# Side-chain replacements in a minibinder against a flavodoxin-like protein

The target was a flavodoxin-like domain-containing protein from Bacillota.

Target sequence: MQIYYFSRTGRSKKIAEQLAERYETTARKIDDHRDWLGKVNYMKAGAMAMSGKMVPADYEKPDPDQKIVVVFPLWASTMPPAVKTFVTEIGSGKITAVVTSLGSTLRKRDDFAKVIDLVGDQLEAPEI

Starting binder sequence: SEEEAAEAFLAAVIQIARGGGLSKRELRVLQDFARDFESLIQRNAPRAEIEASLAKLVRKLDQ

Modelled complex:
């Protein structure tokens, strides 16, 4: 099992770390090298995600023969641009998505092998 | 829905514009976007126009 995450505020990172501990592996960052904190970046984040934009992302290359889990927050009811890059490059069909939000769920779900929605302000890592 | 997501984003932009802490330039960018984006939503504009408006917002905020 290979666990990846993208996180703005640390919520998805915390879930990915809990999964990594449970399944005796590591949580691997999807890094777009961008600062998404603050009002201006919040608006850019929503606009870019809503338009389906992709940005360059750095990540440790996954083993194609092992299960891939990606933990990420919803931005405008969809995936962040760096996650979209990862999913496009790896292929969504092998990916279990663990999606964090305060009240929304992922709109387009049929591309992933599995989708787990974690909705709320106090989240625990799910069974995979 | 996509329409609900667009309306929620517009509401968030308006709230941020009202809340202070933005430069005069940034505030003008948000106000222009909000007016234009609201018009797009109201006339059920094609997806391409919605995306062009969102891209313009990002570009203007990066200036």
């Amino acid at each position: 099992m290979q666990i990846y995450y993208f996180s703005r505020t640390g919520r998805s990172k915390k879930i990915a770390e809990q999964l990594a501990e449970r399944y005796e592996t590591t949580a691997r960052k999807i890094d777009d090298h961008r600062d998404w904190l603050g009002k201006v970046n919040y608006m850019k984040a929503g606009a870019m995600a809503m338009s389906g934009k992709m940005v360059p992302a750095d990540y440790e290359k996954p083993d194609p023969d092992q299960k891939i889990v990606v933990v990420f927050p919803l931005w405008a009811s969809t995936m962040p641009p760096a996650v979209k890059t990862f999913v496009t490059e790896i292929g969504s069909g092998k990916i279990t998505a663990v999606v964090t939000s305060l009240g929304s769920t992922l709109r387009k779900r049929d591309d992933f092998a599995k989708v787990i929605d974690l909705v709320g302000d106090q989240l625990e890592a799910p069974e995979i | 829905s996509e329409e609900e997501a667009a309306e929620a984003f517009l509401a968030a932009v308006i709230q941020i514009a009202r809340g202070g802490g933005l430069s005069k330039r940034e505030l003008r960018v948000l106000q222009d976007f909000a007016r234009d984006f609201e018009s797009l939503i109201q006339r059920n504009a094609p997806r391409a126009e919605i995306e062009a408006s969102l891209a313009k917002l990002v570009r203007k905020l990066d200036q």

All structures were computed rather than measured, and every binding outcome is a prediction drawn from a modelled interface.

## Glu51 to Val

Replacing Glu51 with Val in the binder's third helix gave a variant that scored above the starting design. Both side chains rested against target Ser51, so the partner stayed the same. Valine may have suited the site because it could cover that small residue without drawing a charge out of water. This variant became the incumbent, the best design so far and the basis for the next replacement.

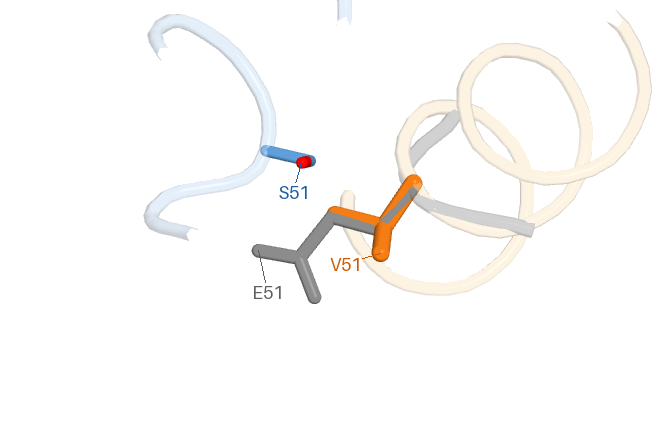
Binder Glu51 to Val, with the old side chain in gray, the new one in orange and target Ser51 in blue. Dashes in these pictures mark polar contacts in a single prediction; the description keeps to bonds found in a majority of the models.

## Ala5 to Gly and Leu30 to Gln

A variant combining Ala5 to Gly in the first helix with Leu30 to Gln in the second ranked far lower than the incumbent. Ala5 had grazed target Met50, Ala76 and Ser77, and Leu30 had grazed target Met43, but the variant could not be placed reliably on the target. Glycine may have loosened its helix, or glutamine may have been too polar beside a methionine; the pairing did not separate these possibilities.

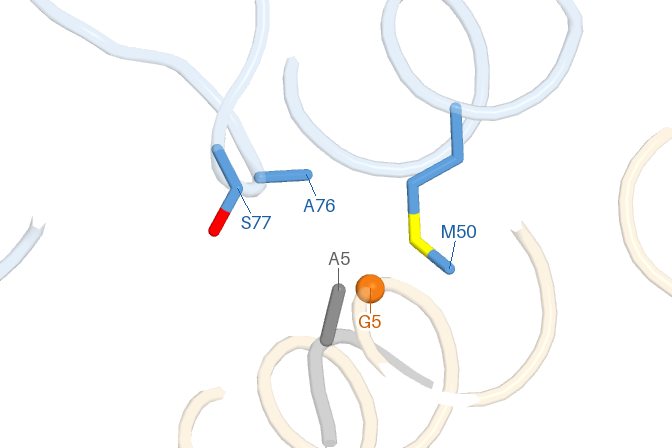
Binder Ala5 to Gly, with target Met50, Ala76 and Ser77.

## Ala12 to Ser

Ala12 to Ser, in the first helix, was predicted to be tolerated, ranking about level with the incumbent. Alanine had made faint contact with target Tyr42 and Met43, and serine kept only the touch on Met43. A small polar group apparently cost little at this marginal site, but the replacement was not carried forward.

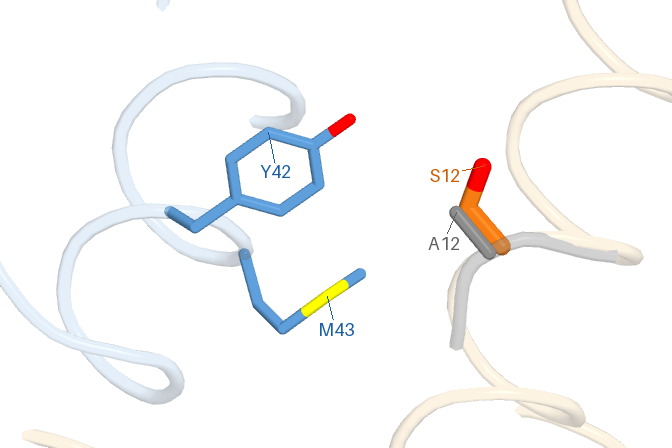
Binder Ala12 to Ser, with target Tyr42 and Met43.

## Ala12 to Ser and Arg18 to Glu

When Ala12 to Ser was joined by Arg18 to Glu in the same helix, the variant scored below the incumbent. Ser12 still brushed target Tyr42 and Met43, and neither residue at binder position 18 engaged the target consistently. Since the serine alone had been neutral, the charge reversal was the likelier cause, although the contacts did not explain why.

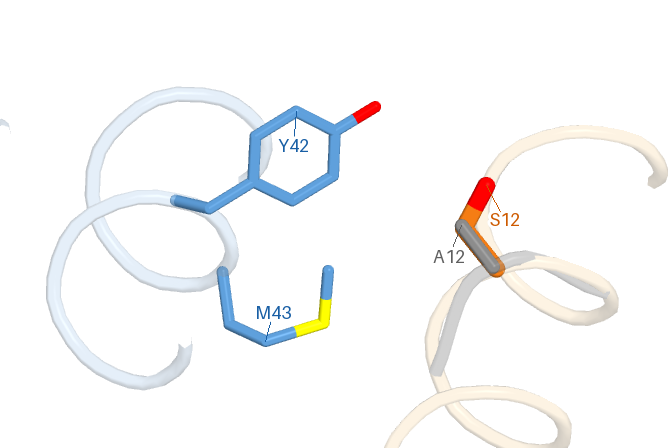
Binder Ala12 to Ser in the paired variant, with target Tyr42 and Met43.

## Phe37 to Val

Changing Phe37 to Val in the second helix was predicted to be severely damaging. The ring had only just reached target Met50, and valine made no lasting contact. So small a loss hardly accounted for the result, and the large side chain may also have supported the binder's own core.

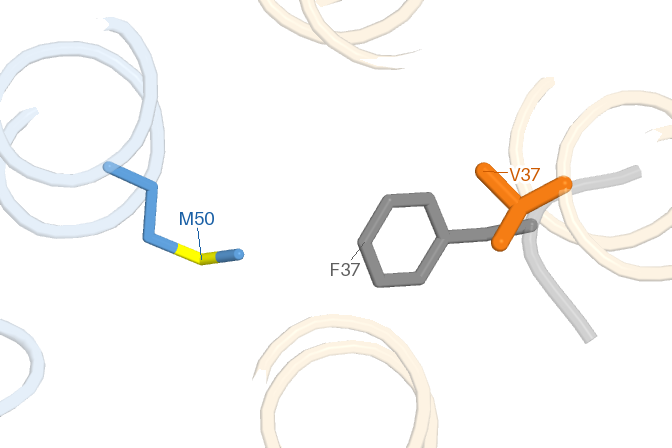
Binder Phe37 to Val, with target Met50.

## Asp62 to Gln

Asp62 to Gln, near the end of the third helix, was predicted to destabilize the complex greatly. The aspartate had formed a salt bridge with target Lys44, whereas the variant had no dependable bound arrangement. Glutamine can form hydrogen bonds but is longer and uncharged, which suggested that a well-placed negative charge mattered here.

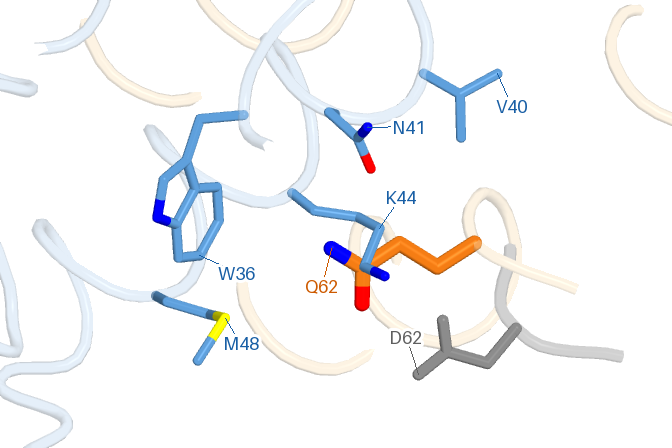
Binder Asp62 to Gln, overlaid on the earlier design's pose, with target Trp36, Val40, Asn41, Lys44 and Met48.

## Leu57 to Val

The variant carrying Leu57 to Val in the third helix scored far below the incumbent. Leucine had made only slight contact with target Ala47, yet its replacement left the binding geometry uncertain. Valine is shorter and less favorable in helices, so it may have disturbed the packing that held this helix in position.

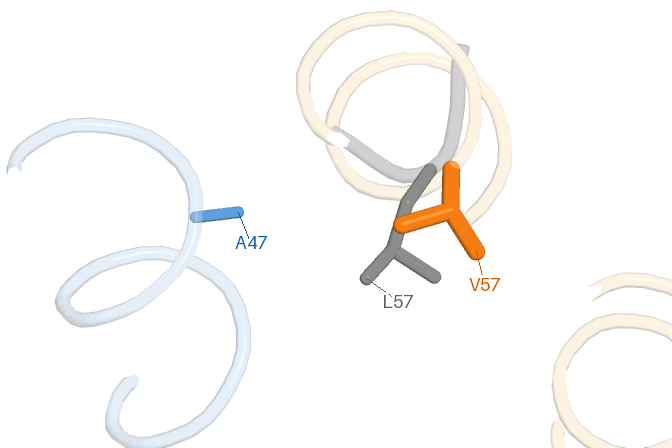
Binder Leu57 to Val, overlaid on the earlier design's pose, with target Ala47.

## Gly19 to Gln and Leu54 to Ile

Together, Gly19 to Gln at the end of the first helix and Leu54 to Ile in the third ranked far lower than the incumbent. Gly19 had lain just within reach of target Lys39, while Leu54 had nestled against target Ala47, Met50 and Ser51. No trustworthy complex emerged for the variant. Isoleucine branches closer to the backbone than leucine and may have fitted that patch poorly, but this variant alone could not assign the loss.

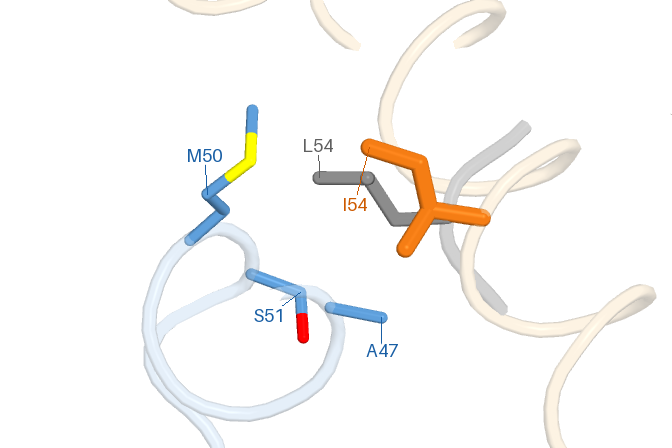
Binder Leu54 to Ile, with target Ala47, Met50 and Ser51.

## Glu26 to Ala

Glu26 to Ala, in the second helix, left the ranking essentially unchanged. Both residues lightly touched target Val40, whose nonpolar side chain offered no partner for a charge. Elsewhere, binder Leu22 gained packing against target Lys39, while binder Phe9 lost its packing against target Met43. These shifts may have offset each other, and the incumbent was retained.

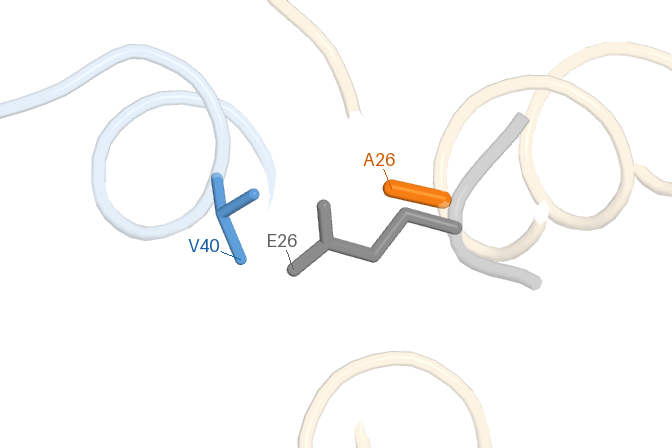
Binder Glu26 to Ala, with target Val40.

## Ala6 to Gln

With Ala6 to Gln in the first helix, the variant scored on a par with the incumbent. Glutamine, like alanine, only skimmed target Met50, so its extra length appeared to add little. The incumbent stayed as it was.

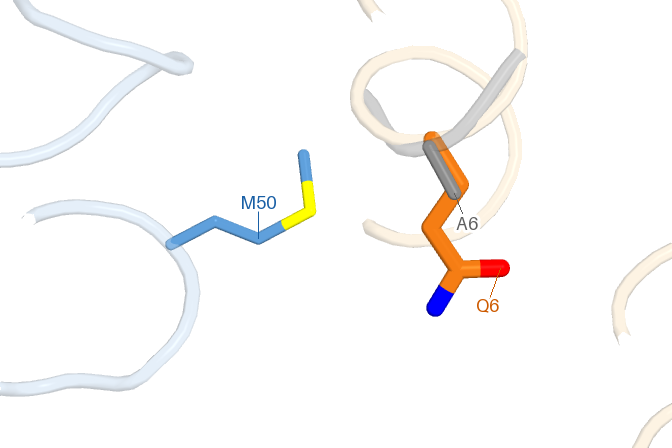
Binder Ala6 to Gln, with target Met50.

## Gly19 to Gln

On its own, Gly19 to Gln was predicted to be tolerated, with no clear change in rank. Glutamine lay against target Lys39 and hydrogen-bonded to it, where glycine had made only slight contact. The added interactions brought no net gain, and the replacement was not kept. Its neutrality did point to Leu54 to Ile as the likely source of the loss when the two were paired.

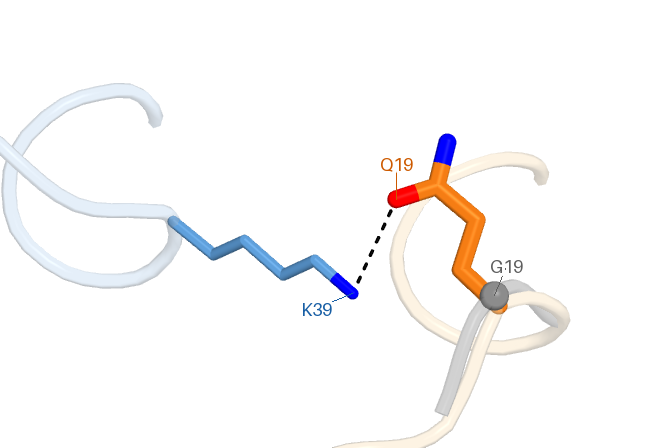
Binder Gly19 to Gln, with target Lys39.

## Gly19 to Tyr

At the same position, Gly19 to Tyr ranked lower than the incumbent. Tyrosine, like glycine, scarcely met target Lys39. The end of the helix may have accommodated a bulky ring poorly, with no hydrogen bond like glutamine's to compensate.

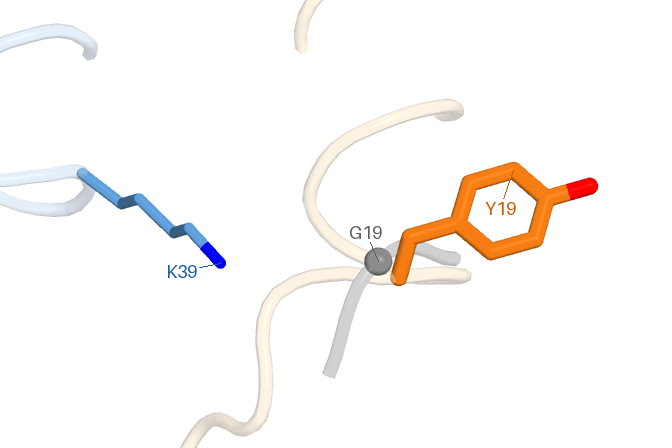
Binder Gly19 to Tyr, with target Lys39.

## Leu22 to Asp

Leu22 to Asp, in the loop between the first two helices, was predicted to be highly damaging. Leucine had sat at the fringe of target Lys39 and Val40, and the variant's position on the target could not be resolved with confidence. Although a lysine was nearby, the site seemed to need a nonpolar side chain, perhaps to anchor the loop.

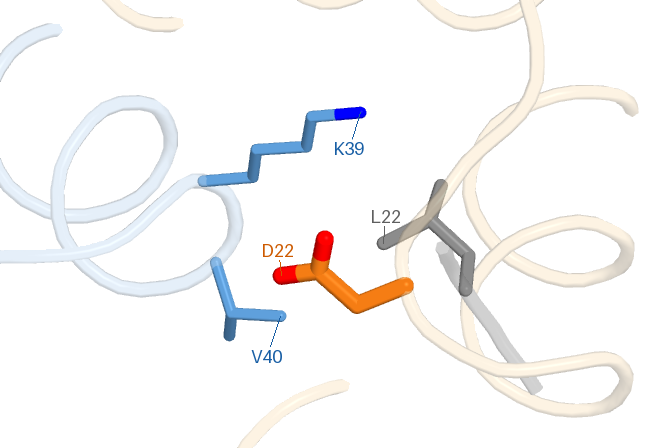
Binder Leu22 to Asp, overlaid on the earlier design's pose, with target Lys39 and Val40.

## Leu30 to Ala

Leu30 to Ala, in the second helix, was predicted to stabilize the complex. Leucine had only grazed target Met43, whereas alanine packed against it, and binder Leu22 and Leu61 gained contacts with the same methionine. The smaller side chain probably made room for Met43 to settle into a nonpolar pocket, which the larger, polar glutamine tried earlier would not have offered. This variant, carrying Val51 and Ala30, became the incumbent.

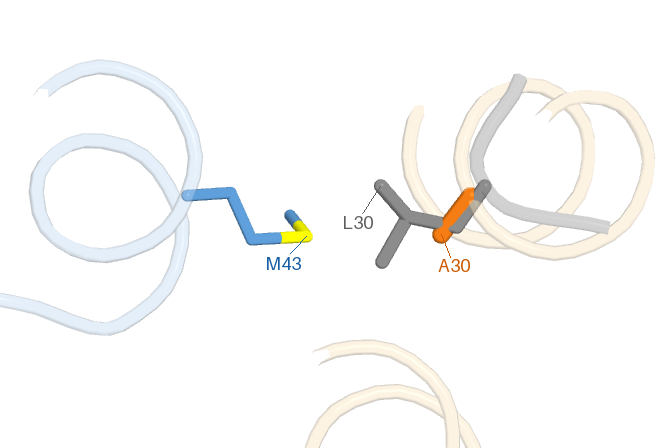
Binder Leu30 to Ala, with target Met43.

## Gly20 to Ala

The loop replacement Gly20 to Ala scored far below the new incumbent. Position 20 kept its backbone hydrogen bond to target Lys39, but binder Gly19 lost the one it made to that lysine in the incumbent. Glycine permits backbone angles that are unfavorable for alanine, so strain in the turn may have contributed more than the missing bond itself.

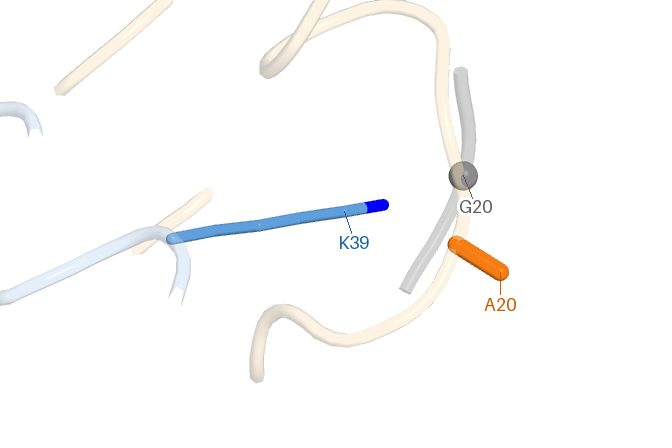
Binder Gly20 to Ala, with target Lys39.

## Ala6 to Gln and Ala55 to Asp

Pairing Ala6 to Gln with Ala55 to Asp in the third helix was predicted to be advantageous. Gln6 now packed against target Met50, which alanine had only brushed. Asp55 formed a salt bridge with target Lys53, where Ala55 had lacked a regular partner. Because Gln6 alone had been neutral, the charge pair was the more plausible contributor, but the incumbent had since changed and Asp55 was never tested alone. Both replacements were carried forward.

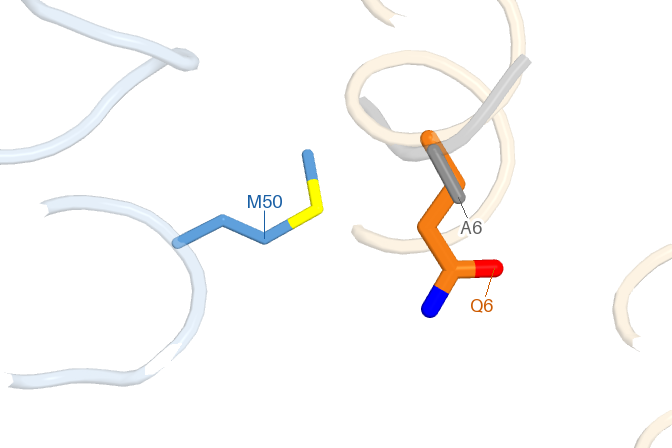
Binder Ala6 to Gln in the paired variant, with target Met50.

## Gly21 to Asn

Gly21 to Asn, in the loop, ranked about even with the incumbent. Both residues made glancing contact with target Lys39, although binder Gly19 and Gly20 lost their backbone hydrogen bonds to it. The contacts did not explain why this cost so little, but the result suggested that those bonds were not essential in themselves. The replacement was not adopted.

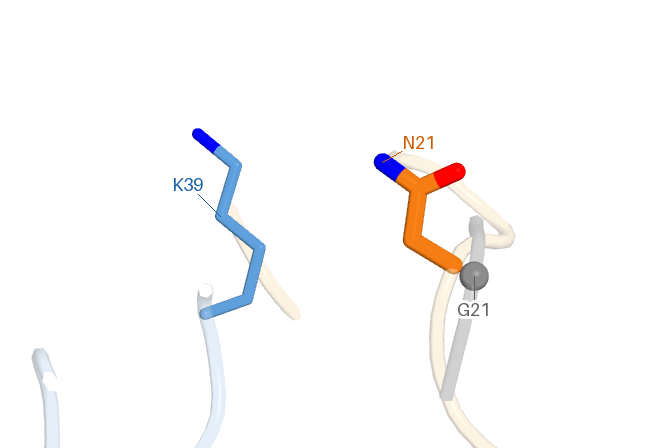
Binder Gly21 to Asn, with target Lys39.

## Ala6 to Gln, Leu30 to Ala, Glu51 to Val and Ala55 to Asp

The best design overall carried these four replacements. It ranked far higher than the starting design, and its interface was predicted with confidence.

Final binder sequence: SEEEAQEAFLAAVIQIARGGGLSKRELRVAQDFARDFESLIQRNAPRAEIVASLDKLVRKLDQ

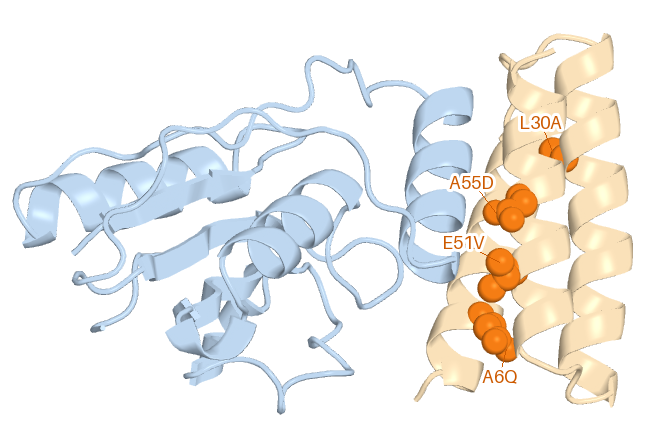
The whole final complex, with the target in pale blue, the binder in pale orange and the side chains that differ from the start as orange spheres.

The predictions favored a closely fitted nonpolar surface along the target helix running from Lys39 to Ser51. Binder Phe9, Val13, Ile16, Leu22 and Leu61 surrounded target Met43, with a small alanine preferred at binder position 30. Phe9 and Leu54 covered target Ala47 and Met50, Val58 met target Lys44 and Met48, and valine outranked glutamate opposite target Ser51. Binder positions 9, 13, 16, 58 and 61 were never varied, so their roles rested on modelled contacts alone.

Around this surface, the predictions favored acidic side chains facing two target lysines: Asp62 opposite Lys44 and, less certainly, Asp55 opposite Lys53. Near target Lys39, they favored glycine at binder position 20, while positions 19 and 21 accepted glutamine and asparagine, respectively. The binder changes to avoid were removing the charge at 62, introducing aspartate at 22 or tyrosine at 19, and shrinking Phe37 or Leu57 to valine despite their slight contact with the target. Isoleucine at 54 and glutamate at 18 were probably unfavorable as well.